Scientist: The surface our nanobody covers is a mostly helical patch on a GntR family transcriptional regulator from Gammaproteobacteria, mixing hydrophobic and charged side chains.

The target is: MTLKTKLELARVKMIRYRILKVLDAGRPYPVGDGLLVEVLVDADLNVTQHEIRKALQYLADKGYLALSQPDSAAHWEARLLPQGVDYLENPSHDDPGITRPVEL

The starting binder is: QVQLVESGGGLVQPGGSLRLSCAASRSLSDFSSLGWYRQAPGKERESVASHYSSSFIEYADSVKGRFTISRDNAKNTVYLQMNSLKPEDTAVYYCTTRDSVTREKSWGQGTQVTVSS

How do they meet?

Colleague: Numbering runs sequentially along each chain, not by an antibody scheme. The binder's CDR1 hydrogen-bonds to target E38 and D42, its CDR2 covers the area around target V22, A25, L35 and V39, and its CDR3 brings positive charge to target E38, D42 and D44. All the structures and outcomes here are computed predictions, not measurements.

Scientist: Does the binder swap E58→Y leave less affinity than the starting design has?

Colleague: Yes, it is predicted to retain less. Binder E58, in CDR2, forms a salt bridge with target R18 and rests against A25. Tyrosine only grazes target K21 and A25, so it seems to give up a charge pair for little in return. The starting design remains the current lead.

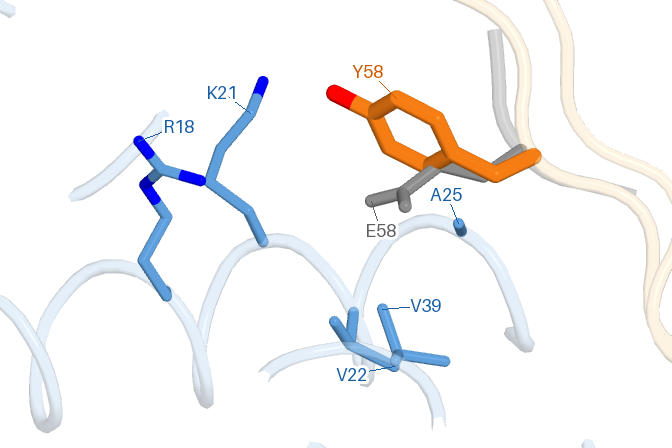
E58→Y near target R18, K21 and A25, with the old side chain gray, the new one orange and target residues blue. Dashes in these pictures mark polar contacts in a single prediction; a bond that most other predictions lack is treated as absent in the text.

Scientist: Is binding diminished in the F56→D/E58→D candidate?

Colleague: Yes, predicted binding is greatly diminished. Binder F56, also in CDR2, lies across target V22, A25, G26 and L35. The candidate has no reliable placement, but a carboxylate probably suits that nonpolar patch poorly, and the shorter acid at 58 may not reach target R18.

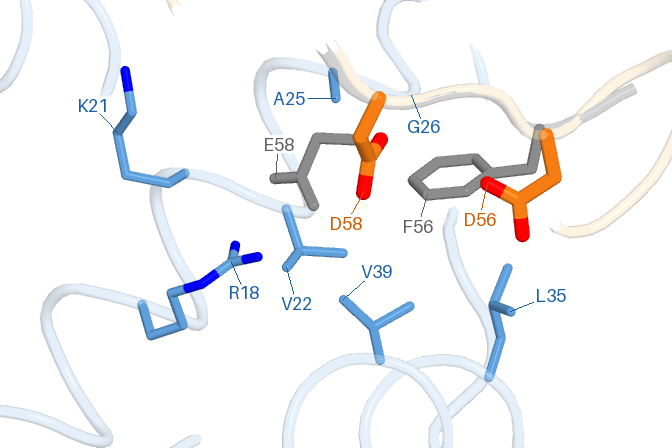
F56→D/E58→D laid onto the earlier design's pose, beside target R18, V22, A25 and L35.

Scientist: Where does S50→K/K105→H land relative to the current lead?

Colleague: On par in the predictions, so neither swap is kept. In CDR2, S50 hardly reaches target D42, whereas lysine forms a salt bridge with it. In CDR3, histidine loses the hydrogen bond from K105 to that residue's backbone. The gain and loss may cancel.

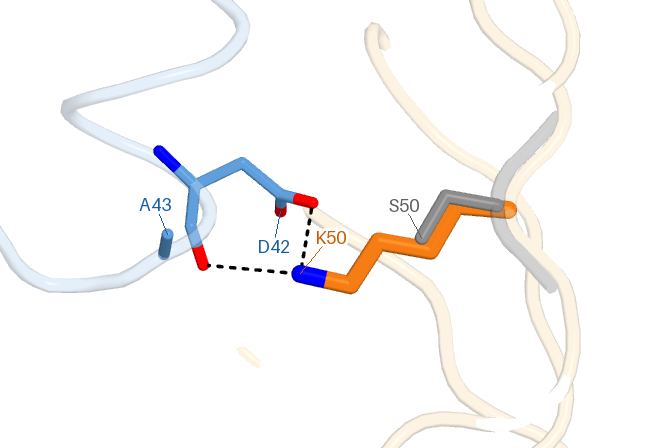
S50→K beside target D42 and A43.

Scientist: I'm worried S32→T/S54→G might wreck binding. Should I be?

Colleague: No, it is expected to enhance binding, and this becomes the current lead. In CDR1, S32 hydrogen-bonds to target E38, while threonine, with its extra methyl, nestles against it. Binder position 54, in CDR2, makes no lasting contact either way, though glycine could ease the loop's turn. Neither swap can take sole credit.

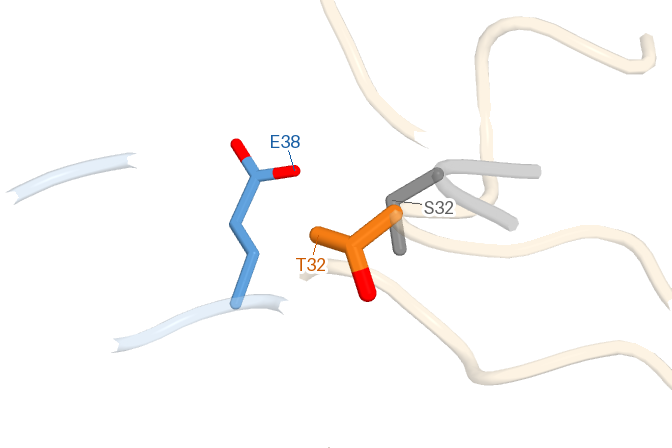
S32→T beside target E38.

Scientist: Does S55→G/E58→L disrupt association with the target?

Colleague: No, modelled association is essentially unaffected, and the current lead stays. Leucine trades the salt bridge to target R18 for hydrophobic contact with target V22, plausibly an even exchange. Binder position 55, in CDR2, has no consistent partner before or after.

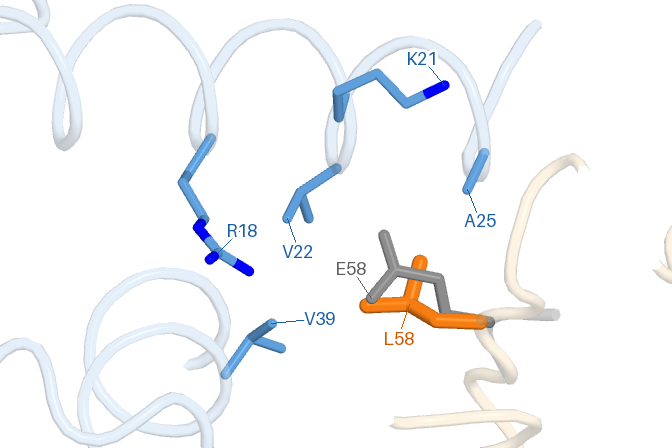
E58→L near target R18, V22 and A25.

Scientist: Does S53→E/R98→E represent an improvement?

Colleague: No, a large predicted regression, with no dependable bound arrangement. In CDR2, S53 hydrogen-bonds to target E38 through both backbone and side chain. In CDR3, R98 forms salt bridges with target D42 and D44. Both swaps put acids beside acids, so repulsion is a likely cause.

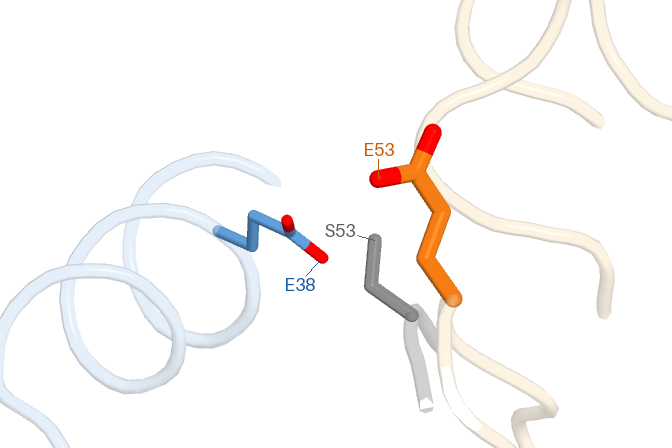
S53→E laid onto the earlier design's pose, beside target E38.

Scientist: Does I57→T/K105→R retain less affinity than the current lead?

Colleague: No, it is predicted to hold more, and both swaps carry forward. Binder position 57, in CDR2, just brushes target A25 either way. Arginine keeps the salt bridge to target D42 and the hydrogen bond to its backbone that lysine makes in this setting. The contacts don't explain the gain.

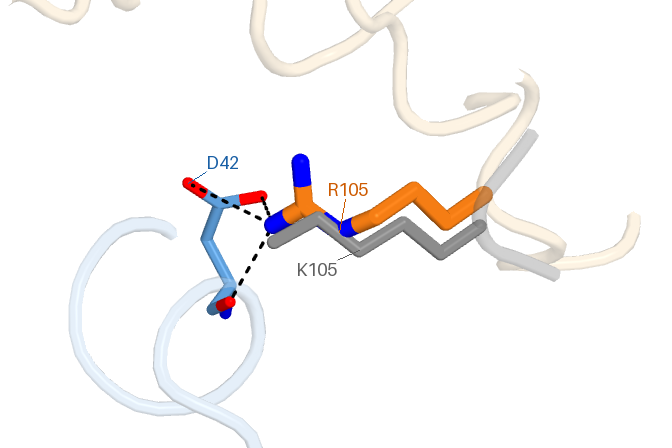
K105→R beside target D42.

Scientist: Is binding diminished with S33→Y/R98→K?

Colleague: Yes, sharply, according to the prediction. Binder S33, in CDR1, hydrogen-bonds to target D42, which binder R98 also engages. The new contacts are uncertain because the candidate cannot be placed reliably. Tyrosine may crowd that spot, and lysine keeps arginine's charge without its shape, but the effects can't be separated.

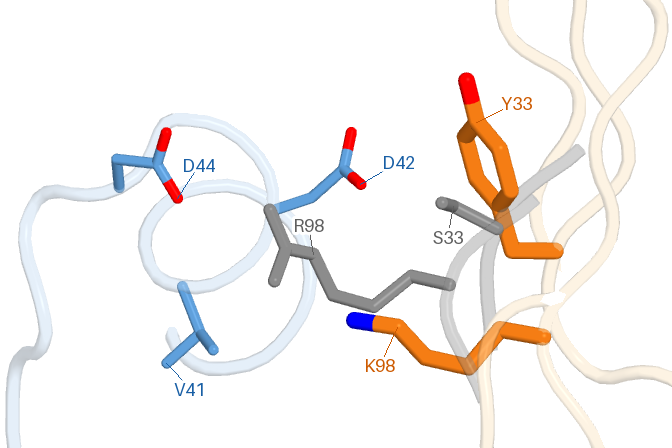
S33→Y/R98→K near target V41, D42 and D44.

Scientist: Where does F56→L/R98→F land?

Colleague: Below the current lead in predicted binding. Leucine keeps contact with target A25 and L35 but loses V22 and G26. Phenylalanine at 98 leans on target V41 and D42 without arginine's salt bridges or hydrogen bond, and binder R103 picks up contact with target V41. Thinner coverage of the hydrophobic patch may contribute to the drop.

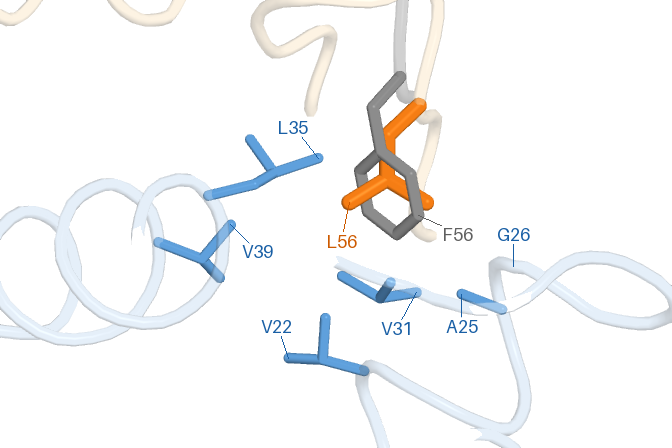
F56→L among target V22, A25, G26 and L35.

Scientist: Should I worry that R105→N might wreck binding?

Colleague: Yes, binding is predicted to worsen severely from this swap alone. Binder R105 holds both the side chain and backbone of target D42, and with asparagine no trustworthy complex emerges. A shorter, neutral side chain probably cannot replace that grip in this design.

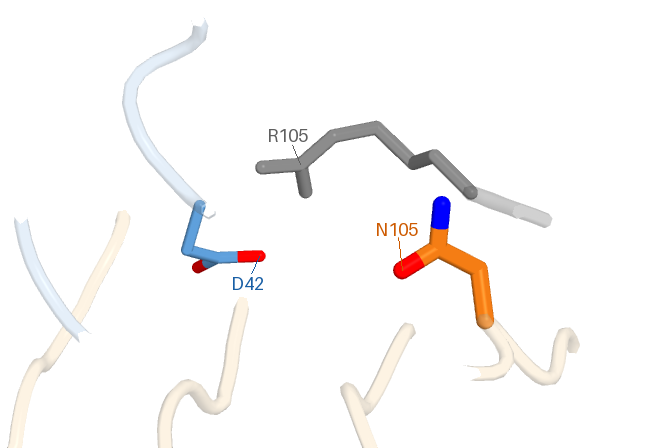
R105→N beside target D42.

Scientist: Does Y52→W/R98→K disrupt association?

Colleague: Yes, modelled association is badly disrupted, leaving the new contacts unresolved. Binder Y52, in CDR2, sits against target L35, V39 and D42 and hydrogen-bonds to D42. Tryptophan is bulkier and lacks the hydroxyl, so it may fit poorly, though lysine at 98 could also alter the pairing with target D42 and D44.

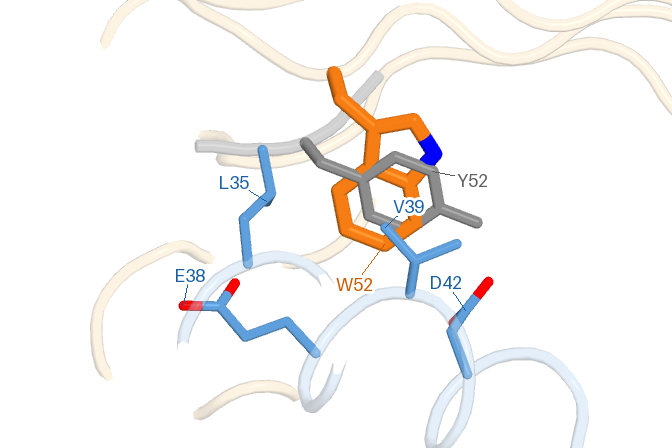
Y52→W among target L35, E38, V39 and D42.

Scientist: Is F56→Y/R98→P an improvement?

Colleague: No, it is a steep regression in computed binding, with no well-defined placement. Tyrosine adds a hydroxyl where binder F56 meets the nonpolar patch around target V22 and L35. Proline removes the charge facing target D42 and D44 and may distort CDR3. Either could be responsible.

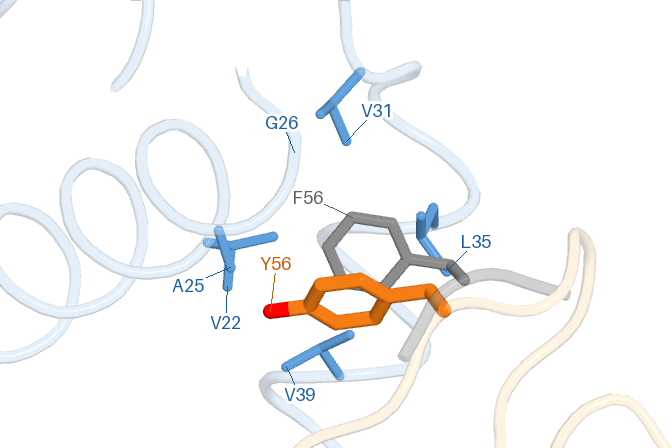
F56→Y among target V22, A25, G26 and L35.

Scientist: Does the Y52→I/R105→K candidate retain less affinity?

Colleague: Yes, its predicted affinity is lower. Isoleucine still touches target V39 and D42 but loses L35 and the hydrogen bond to D42. Lysine here only skims target D42 and D44. Binder F56 gains contact with target V39, and framework K64 a salt bridge with target D24, apparently too little to offset the looser hold on D42.

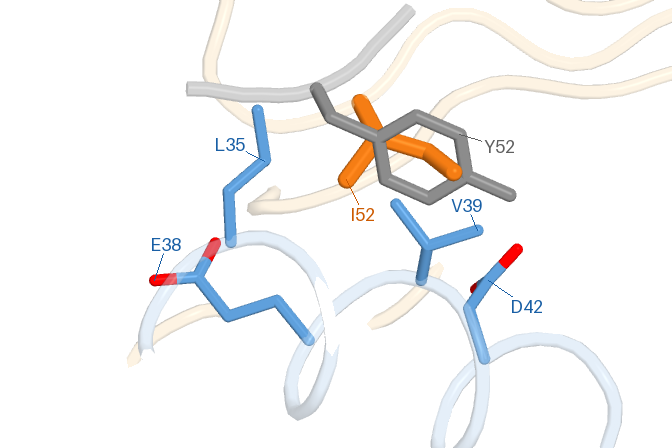
Y52→I among target L35, E38, V39 and D42.

Scientist: Is binding diminished by F56→I/R105→S?

Colleague: Yes, it is expected to fall a long way, and how the candidate would sit is unclear. Branched isoleucine may cover target V22, A25, G26 and L35 less well than a flat ring, while serine lacks the reach and charge that arginine brings to target D42.

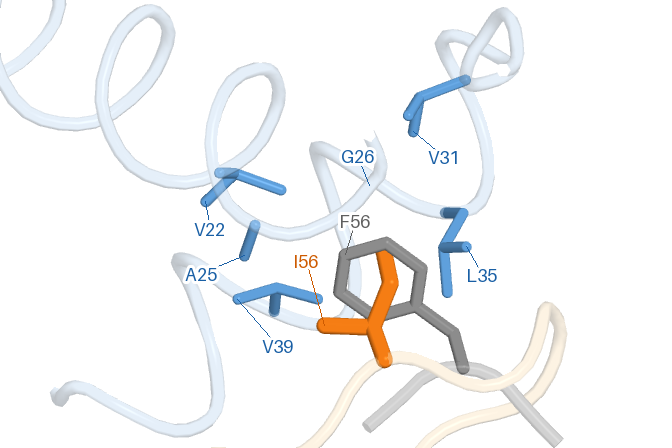
F56→I among target V22, A25, G26 and L35.

Scientist: Where does T32→I/R105→G land against the current lead?

Colleague: Far below it in the predictions, without a credible docked position. Glycine removes the side chain holding target D42, a plausible cause given the asparagine result. Isoleucine also puts a larger, nonpolar group where binder T32 meets target E38, but its own effect is unknown.

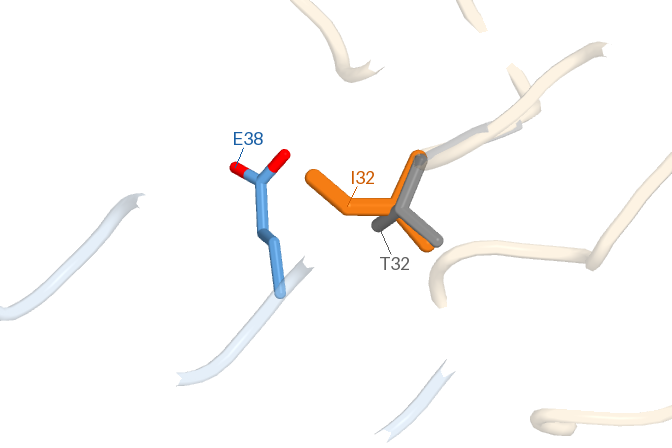
T32→I laid onto the earlier design's pose, beside target E38.

Scientist: I'm concerned E58→M might ruin binding. Should I be?

Colleague: No, it is predicted to enhance binding, and it joins the current lead. Methionine gives up the salt bridge to target R18 and settles against target V22 and A25. Its flexible, nonpolar chain may follow this surface better than tyrosine, which only grazes it, or leucine, which engages just V22.

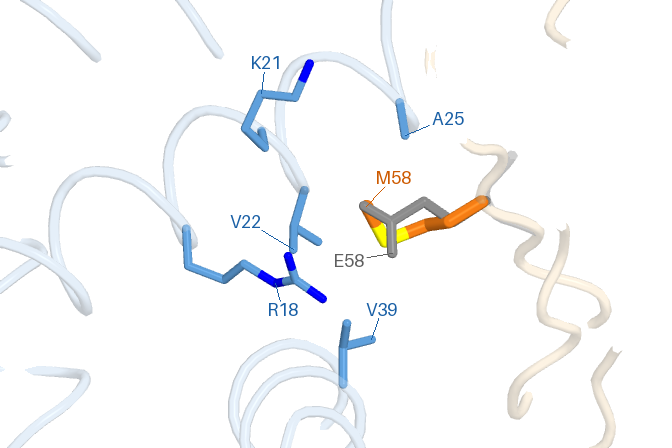
E58→M near target R18, V22 and A25.

Scientist: Does S33→A/R98→G disrupt association?

Colleague: No, modelled association is promoted, and both swaps are kept. Alanine loses serine's hydrogen bond to target D42 but stays against it. Glycine gives up the salt bridges to target D42 and D44 and makes no lasting contact. Meanwhile, binder S100 and R103 gain contact with target V41, and binder M58 with target K21. Perhaps glycine lets CDR3 settle differently, which the other replacements at 98 may not allow, although alanine's share can't be separated out.

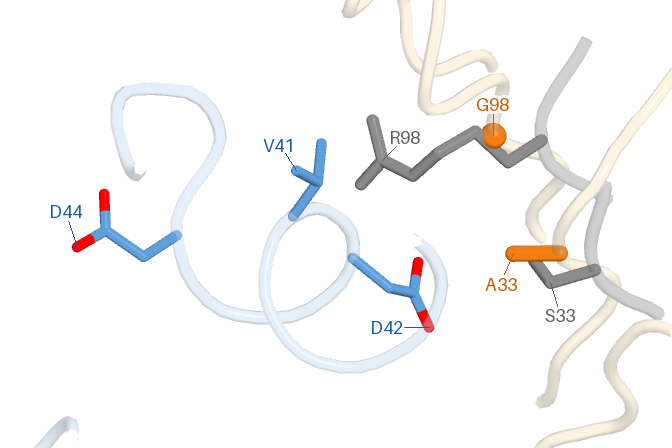
S33→A/R98→G near target V41, D42 and D44.

Scientist: Does S53→G/S100→V improve binding?

Colleague: No, the prediction is a major regression, with no convincing bound structure. Glycine removes the hydroxyl that binder S53 offers target E38 and may loosen CDR2. Valine adds bulk where S100, in CDR3, already lies against target E38 and V41, so crowding is also possible.

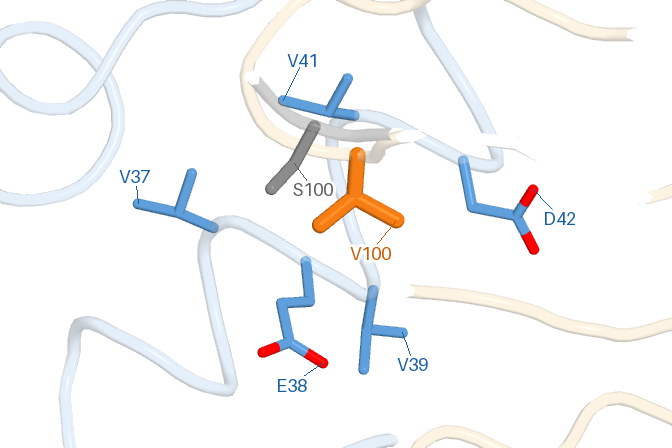
S100→V laid onto the earlier design's pose, near target E38 and V41.

Scientist: Does S50→R/R105→L retain less affinity than the current lead?

Colleague: Yes, far less is predicted, so neither swap is kept. Leucine cannot reproduce the salt bridge and hydrogen bond from binder R105 to target D42. Binder S50 lies at the edge of that same acid, but arginine there apparently fails to compensate. The candidate's placement is too uncertain to say why.

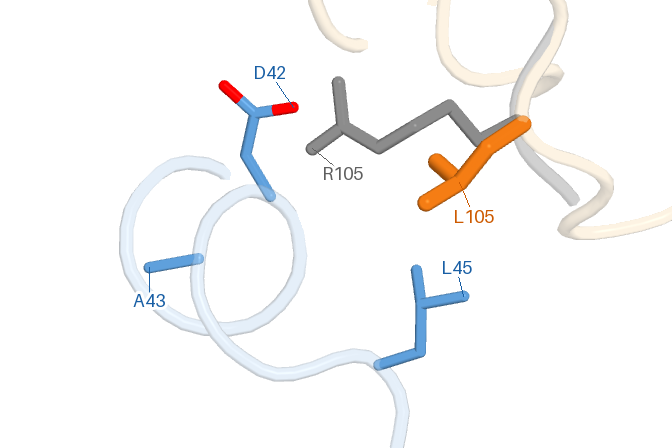
R105→L laid onto the earlier design's pose, near target D42, A43 and L45.

Scientist: Which design is best overall?

Colleague: The one carrying S32→T/S33→A/S54→G/I57→T/E58→M/R98→G/K105→R. Its predicted binding is far better than the starting design's, and its interface is modelled with confidence.

Its sequence is: QVQLVESGGGLVQPGGSLRLSCAASRSLSDFTALGWYRQAPGKERESVASHYSGSFTMYADSVKGRFTISRDNAKNTVYLQMNSLKPEDTAVYYCTTGDSVTRERSWGQGTQVTVSS

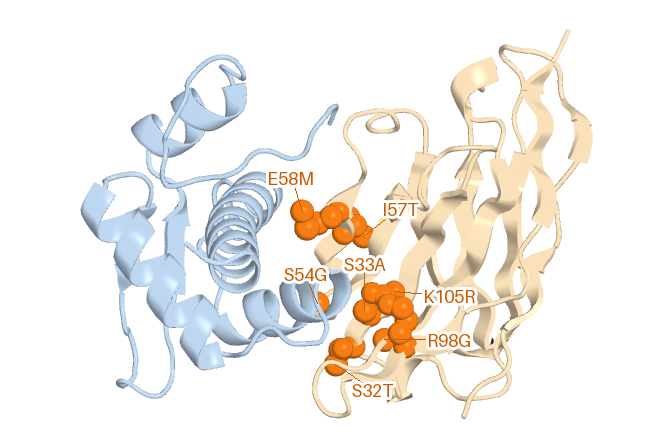
The whole final complex, with the target pale blue, the binder pale orange and the side chains that differ from the start as orange spheres.

Scientist: So what does this target want from a binder?

Colleague: The predictions favor hydrophobic cover on one side of the site and a polar grip on the other. Binder position 56 does best with phenylalanine across target V22, A25, G26 and L35, though its replacements all come paired with other swaps. Beside it, position 58 favors flexible methionine against target K21, V22 and A25.

On the acidic side, target D42 is the hub, held by a long, positive arginine at binder 105 and the ring and hydroxyl of binder Y52. Small binder residues fit around it, with A33 against target D42, T32 and S53 at target E38, and S100 against target E38 and V41. Binder R103 hydrogen-bonds to the backbone of target L45 and V47, while framework D61 pairs with target K21.

The predictions argue most directly against asparagine at binder 105 and tyrosine at 58. Paired swaps also caution against acids facing the target's acids or its hydrophobic patch, and against extra bulk at binder 33, 52 or 100. They do not favor keeping every salt bridge: those from binder 58 and 98 can go when better packing appears to take their place.